# Residue replacements in a nanobody against methylated-DNA--[protein]-cysteine S-methyltransferase

The target was the methylated-DNA--[protein]-cysteine S-methyltransferase of an Actinomycetota bacterium.

Target sequence: MNVWHGTAKSPAGLVYFVCDESDQQIISARFDPRDIEGPARKSSLIHDAFAQYNEGVLDAFDGLDVPDANSAFNAKVYAAMRQIPPGTVHTYGELAARSGYSRAARAVGTACGRNEIVIVIPCHRVVASNGVGGYGYGVDTKVKLLVHEGVQGY

Starting nanobody (VHH), numbered sequentially along the chain like the target: QVQLVESGGGSVQAGGSLRLSCVASGDTFSIYNMGWFRQAPGKEREGVAALRVSSGSTYYADSVKGRFTVSLDNAKNTVYLQMNSLKPEDTALYYCAAQVKKGLLSLSTERYDYWGQGTQVTVSA

Here is the predicted structure of the unmutated complex.
């Protein structure tokens, strides 16, 4: 599979992403340069989507494809995450229920932590019942994304 | 199977305003994004504004930000382009376009499947 990579600004820092040849499927997005592969590109529909998101078009990644998840469980969890509107948060328990796994909030939390496509699969919109919860790139990064999307109080 | 008809073009002095309309008909429920494009003589067609039908989200070319506004009237299947503070460099044939395939909001001509015939806008110094 041929891929290319790029970087884009976000409200929470520079994002390093990998995209397939179609320019319609984002393979990964991270706040660090790990696991980038393929030739670099400086402009694309993906770059434009990040620019739109930064300007307040918070649904800019709607219509962008992501790879199939490695299990039926993860597929349902990530799909349910993508249905959380910007400006809205759900708890891990609420996400578990929406994913069809209402008794598996801990396993849903693990799936959130394994998300390899930041912002596009919006795990930053999933919070603990008693606070903002964790984030693989630090709570400050999560809060910056939430504030950009109009969520206050974390 | 989408038909698009633009109207509202004309001649105006610099600093003036115009509102373009684009009426969509046919399989309008299939439209994912709408766009406005323009082509000045001797230039490539360029994106001006785009709108996501489901959410009303909009995106603008830098050259028109703050001056142009795209909007949608779902009841009339009509997309508008309000053009304010017009400049001579805005002179062009303006096209409405529809994207019926799932995809990102874009100002790239190749992402749009159906096109109107265009309406001329001429801005005098």

All structures and outcomes described here were predicted by computation, and none was measured in an experiment.

## Variant 1: S54->R/R111->Q

In the starting nanobody, S54 in CDR2 made no stable contact with the target, while R111 in CDR3 lay against target L45. The S54->R/R111->Q variant was predicted to outperform the starting design in binding, and it became the current lead.

Binder Q111 still rested on target L45, and R54 found no regular partner. A leucine offers nothing to a charged group, so the methylenes of glutamine may have served as well as those of arginine. The contacts did not explain the gain or show which replacement produced it.

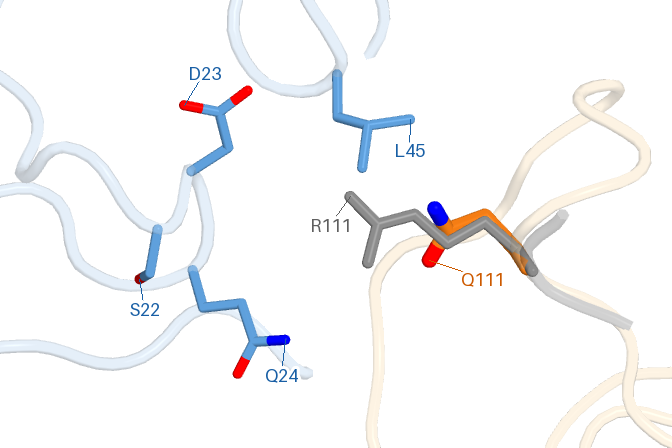
Binder R111->Q near target S22, D23, Q24 and L45, with the old side chain in gray, the new one in orange and target residues in blue. Dashes in these pictures mark polar contacts in a single prediction; the text goes by what most predictions agree on, which may be fewer bonds.

## Variant 2: S55->D/Y59->Q

Both replacements fell in CDR2, where S55 hydrogen-bonded to target D59 and Y59 leaned on target Q52. Predicted binding went sharply down.

The model could not place this variant reliably, so there were no new contacts to read. An aspartate next to target D59 would plausibly turn a hydrogen bond into repulsion, and glutamine lacks the broad face of tyrosine, but the two effects were not separated.

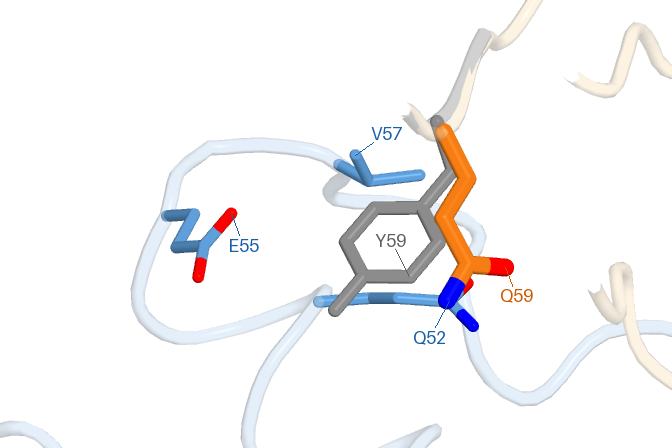
Binder Y59->Q, superimposed on the earlier design's pose, with target Q52, E55 and V57.

## Variant 3: V100->T

V100 in CDR3 had no consistent partner on the target. In the modelled complex, the V100->T variant bound about as favorably as the current lead, which stayed in place.

T100 made no stable contact either. Threonine keeps the branched shape of valine while trading a methyl for a hydroxyl, a change the target probably had little chance to sense.

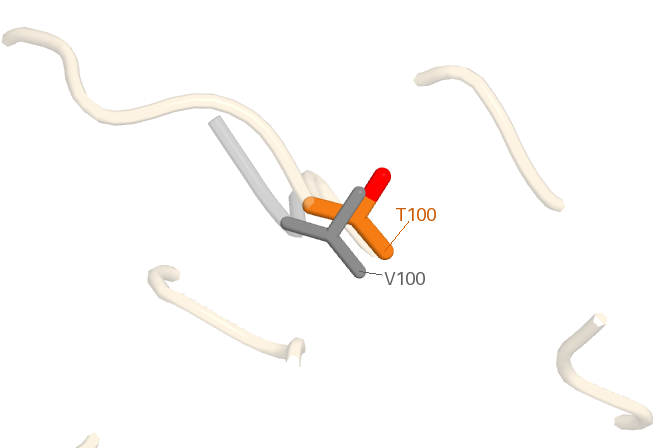
Binder V100->T, with no target residue near enough to be drawn.

## Variant 4: R52->H/S55->E/Y59->K

R52 in CDR2 formed a salt bridge with target D59, hydrogen-bonded to the backbone of target D59 and D62, and lay against the latter. Binder S55 also bonded to target D59, and binder Y59 touched target Q52. The complex bearing all three replacements was predicted to be much looser than with the current lead.

No dependable binding geometry emerged. Histidine is shorter than arginine and mostly neutral, and glutamate adds negative charge, so the loop probably suited this acidic stretch poorly. No single replacement could be blamed.

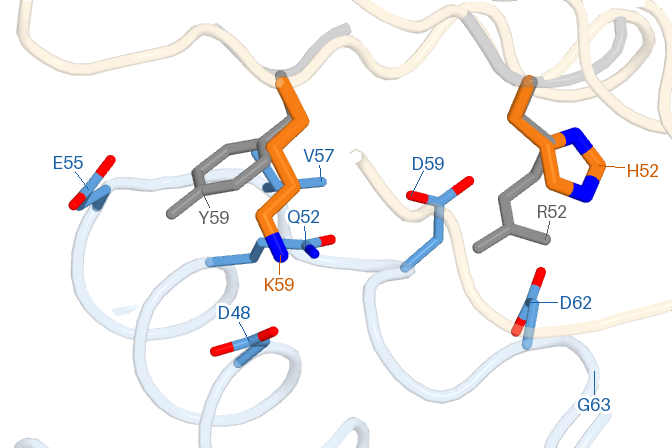
Binder R52->H and Y59->K, overlaid on the earlier design's pose, with target residues including Q52, E55, D59 and D62.

## Variant 5: S57->Y/Q111->G

S57 in CDR2 supplied another hydrogen bond to target D59, and Q111 in CDR3 covered target L45. In predicted binding, the S57->Y/Q111->G variant fell far short of the current lead.

Its position on the target was uncertain. Tyrosine carries its hydroxyl much farther from the backbone than serine and may have been unable to keep the hydrogen bond, while glycine left no side chain to meet the leucine. Either could have contributed.

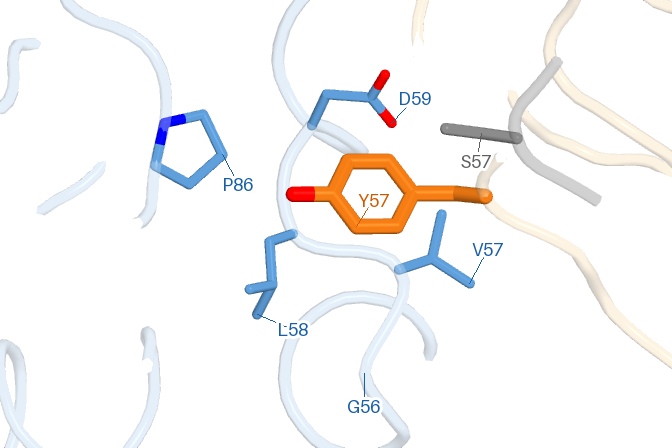
Binder S57->Y beside target G56, V57, L58, D59 and P86.

## Variant 6: Y32->H

Y32 in CDR1 had no persistent contact with the target in the current lead. For Y32->H, the prediction was that binding went down.

H32 also lacked a stable partner, so the contacts did not account for the loss. The larger ring may have helped support the neighboring binder loops.

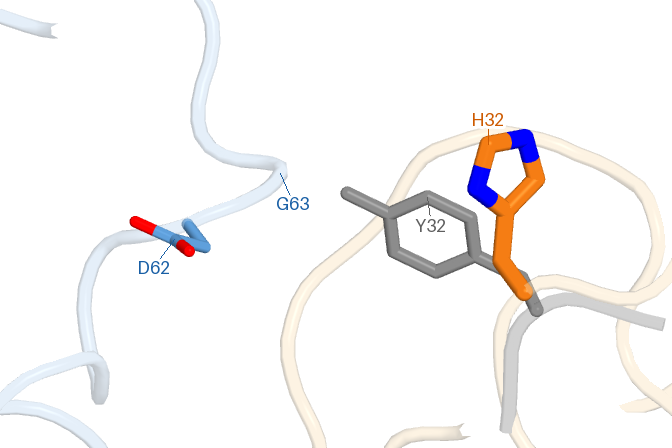
Binder Y32->H near target D62 and G63.

## Variant 7: R52->Y

This replacement put an aromatic ring where the CDR2 arginine had paired with target D59 and bonded to the backbone of target D59 and D62. In the computed complex, the R52->Y variant bound more favorably than the current lead and took its place.

Binder Y52 lay across target D59, A60 and D62 and hydrogen-bonded to the backbone of target A60 and G63. Elsewhere, binder Y32 gained a hydrogen bond to the backbone of target D62, binder L104 reached target I46, and binder K102 came near the like charge of target R82. The salt bridge was evidently dispensable. A rigid ring with a polar tip may have fitted this exposed backbone better than a flexible charged chain.

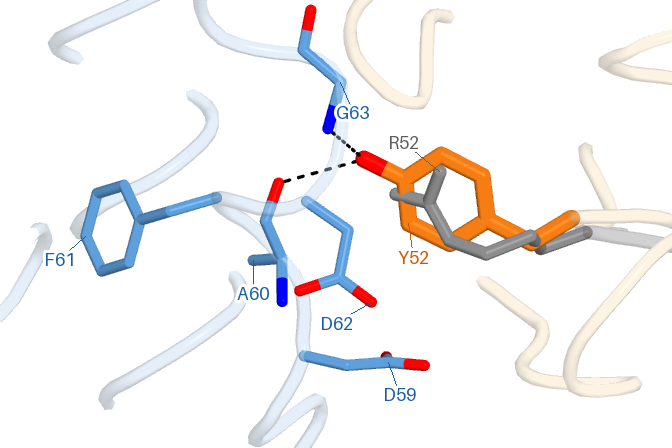
Binder R52->Y with target D59, A60, F61, D62 and G63.

## Variant 8: G103->R/T109->S

In CDR3, G103 only grazed target Q24 and G63, and T109 had no lasting contact. The complex bearing G103->R/T109->S was expected to be far looser than with the current lead.

Binder R103 nevertheless looked well engaged. Its backbone bonded to target Q24, it touched target G63 and bonded to that residue's backbone, and it formed a salt bridge with target D65. Binder Y59 and K102 also added packing. However, binder Y32 lost its hold on target D62 and G63, and binder Y52 came away from target D59. The new contacts may have cost more valuable ones, though neither replacement was tested alone.

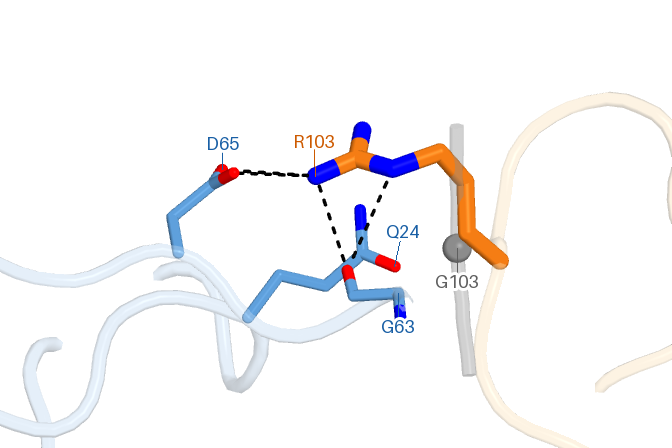
Binder G103->R with target Q24, G63 and D65.

## Variant 9: V53->A/V100->T/G103->R

Neither V53 in CDR2 nor V100 in CDR3 engaged the target steadily, and binder G103 just brushed target Q24 and G63. The V53->A/V100->T/G103->R variant outperformed the current lead in predicted binding, and all three replacements were carried forward.

This time R103 only skimmed those two target residues, and the contacts of binder Y32 and Y52 survived. Binder Y59 gained packing against target V57, and the backbone of binder K102 bonded to target Q24. A small adjustment of the loops could explain the gain, but its source was unresolved, and V100->T had been neutral alone in an earlier lead. The effect of arginine at binder position 103 apparently depended on the accompanying replacements.

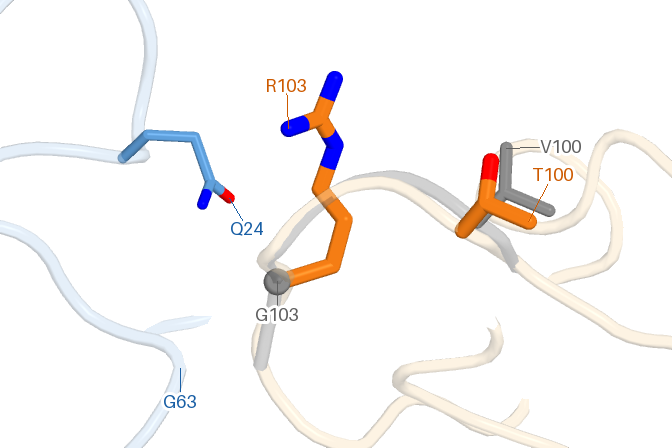
Binder G103->R and V100->T with target Q24 and G63.

## Variant 10: Y32->S

By now, Y32 in CDR1 bonded to the backbone of target D62 and rested on target G63. With Y32->S, computed binding dropped steeply.

S32 made no stable contact. Binder Y52 lost its packing on target G63 and binder Y59 lost target V57, while K102 and R103 in CDR3 found other contacts that did not compensate. Serine has a hydroxyl but probably lacked the reach. Together with the histidine result, this suggested that the full tyrosine side chain mattered.

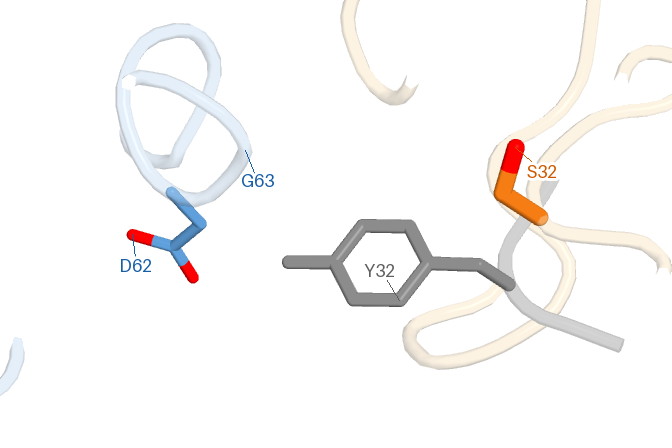
Binder Y32->S near target D62 and G63.

## Variant 11: Y52->L/L105->F

Binder Y52 covered target D59, A60, D62 and G63, while L105 in CDR3 touched target Q52 and hydrogen-bonded to it through its own backbone. The Y52->L/L105->F variant was modelled as binding much less favorably than the current lead.

The prediction gave no trustworthy arrangement of the complex. Leucine has neither the flat ring nor the hydroxyl of tyrosine, and phenylalanine may have crowded the helix around target Q52. Their shares in the loss remained unknown.

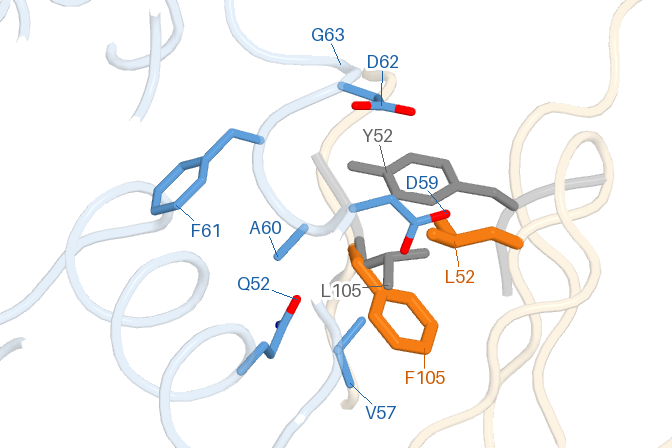
Binder Y52->L/L105->F with target Q52, V57 and the stretch from D59 to G63.

## Variant 12: Y32->R/N33->F/L104->A

In CDR1, Y32 held target D62 and G63, whereas N33 had no regular partner. L104 in CDR3 sat in a largely hydrophobic patch formed by target L45, I46, F61, G63 and L64. The complex with Y32->R/N33->F/L104->A was predicted to be far looser than with the current lead.

The variant could not be positioned with confidence. Alanine would leave much of the patch uncovered, a plausible cost, but removing binder Y32 had already been unfavorable by itself, and the added bulk of binder F33 could also have interfered.

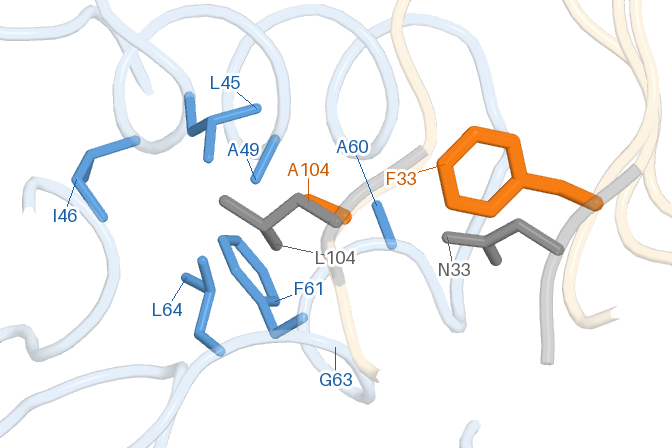
Binder L104->A and N33->F with target residues including L45, I46, F61 and L64.

## Variant 13: L104->Y/Q111->M

Binder L104 occupied the hydrophobic patch, and binder Q111 shared its contact with target L45. Modelled binding of the L104->Y/Q111->M variant lagged far behind that of the current lead.

There was no reliable pose to inspect. Methionine would seem a reasonable neighbor for a leucine, so the likelier difficulty was fitting a long, polar-tipped tyrosine into the patch. That was a chemical inference only, since the replacements came together.

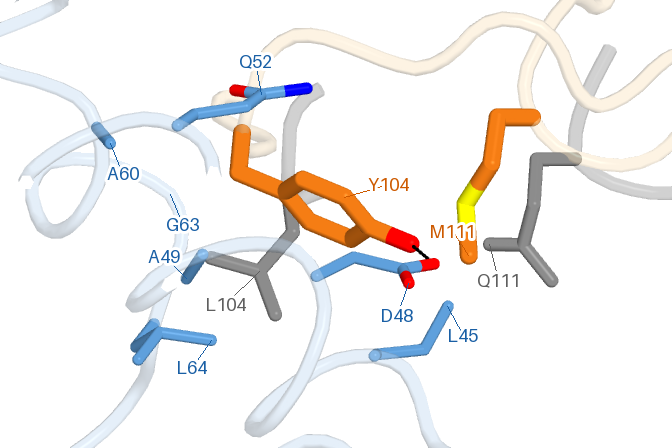
Binder L104->Y/Q111->M with target residues including L45, A49, Q52 and L64.

## Variant 14: K102->N

K102 in CDR3 formed a salt bridge with target D65, lay against target G63 and bonded through its backbone to target Q24, although it also sat near target R82. The prediction for K102->N was a large fall in binding.

N102 made only a hydrogen bond to the backbone of target D62. Binder Y32 lost its contacts, and binder Y52 no longer packed against target G63. The length and charge of lysine probably helped seat the neighboring loops, outweighing any repulsion from target R82.

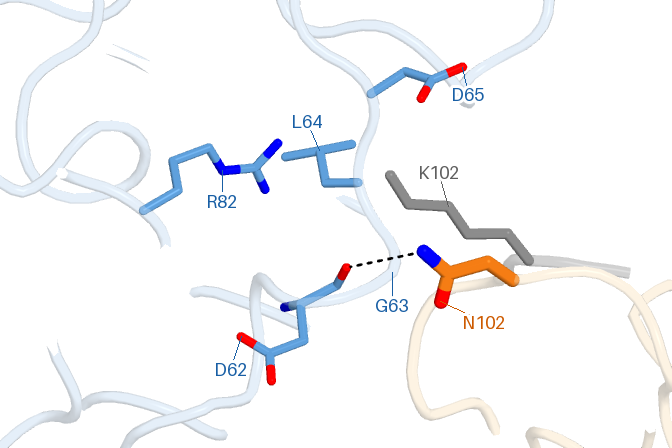
Binder K102->N with target D62, G63, L64, D65 and R82.

## Variant 15: Y59->T

Y59 in CDR2 rested against target Q52 and V57. In the predicted complex, the Y59->T variant bound about as favorably as the current lead, and the replacement was not kept.

T59 scarcely reached target Q52. Packing was also lost between binder Y52 and target G63 and between binder L104 and target F61, but the binder's framework D62 no longer lay near the like charge of target E55. These effects may have cancelled. The tolerance here also pointed toward S55->D as the larger problem in variant 2, without proving it.

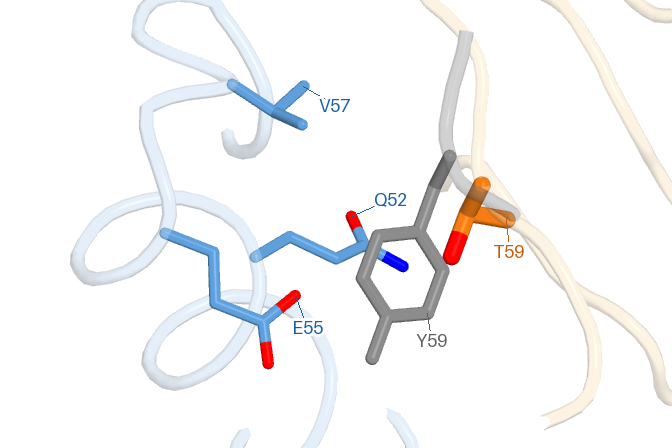
Binder Y59->T with target Q52, E55 and V57.

## Variant 16: L104->H/L105->Y

These adjacent CDR3 leucines met the hydrophobic patch and target Q52, respectively. The complex bearing L104->H/L105->Y was computed to be much looser than with the current lead.

The model settled on no convincing placement. Burying a polar histidine among nonpolar side chains would probably be costly, and tyrosine may have been too bulky next to it. Neither leucine was ever replaced alone, so their separate importance remained an inference.

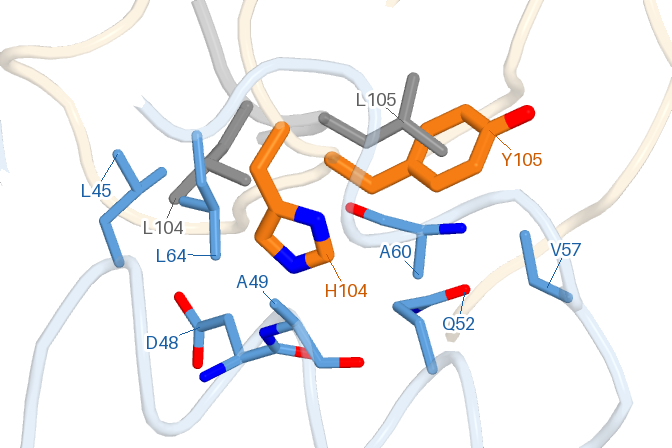
Binder L104->H/L105->Y with target residues including L45, A49, Q52, V57 and L64.

## The final design

The best design overall was variant 9, which carried R52->Y/V53->A/S54->R/V100->T/G103->R/R111->Q and was predicted to bind far better than the starting nanobody.

Final sequence: QVQLVESGGGSVQAGGSLRLSCVASGDTFSIYNMGWFRQAPGKEREGVAALYARSGSTYYADSVKGRFTVSLDNAKNTVYLQMNSLKPEDTALYYCAAQTKKRLLSLSTEQYDYWGQGTQVTVSA

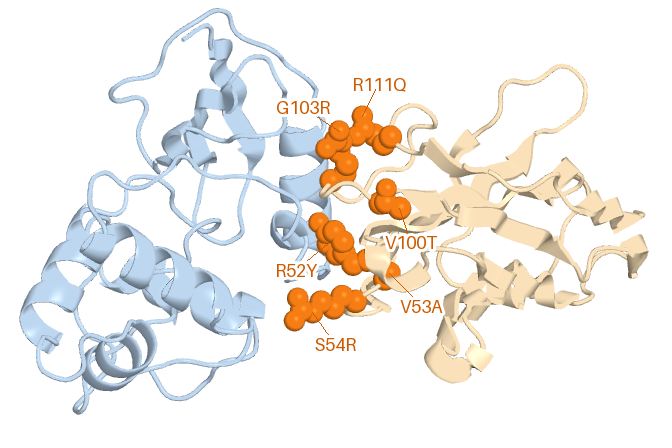
The whole final complex, with the target in pale blue, the binder in pale orange and the side chains that differ from the start as orange spheres.

## What this target wants from a binder

The predictions favored tyrosines at binder positions 32 and 52, packing against the target stretch from D59 to G63 and bonding to its backbone, together with a lysine at binder position 102 to reach target D65. Single replacements supported each of these choices.

With less direct evidence, they favored small hydroxyl side chains at binder positions 55 and 57 beside target D59, a leucine at 104 in the hydrophobic patch, and another at 105 against target Q52. Framework K65 paired with target E55 but was never varied. Binder position 59 accepted tyrosine or threonine, and glutamine at 111 was enough to cover target L45.

The predictions disfavored shortening binder Y32 or K102, as well as combinations that put acidic or bulky residues in place of the two serines or replaced the CDR3 leucines 104 and 105. Added contacts elsewhere did not rescue predicted binding in variants where binder Y32 and Y52 lost some of theirs.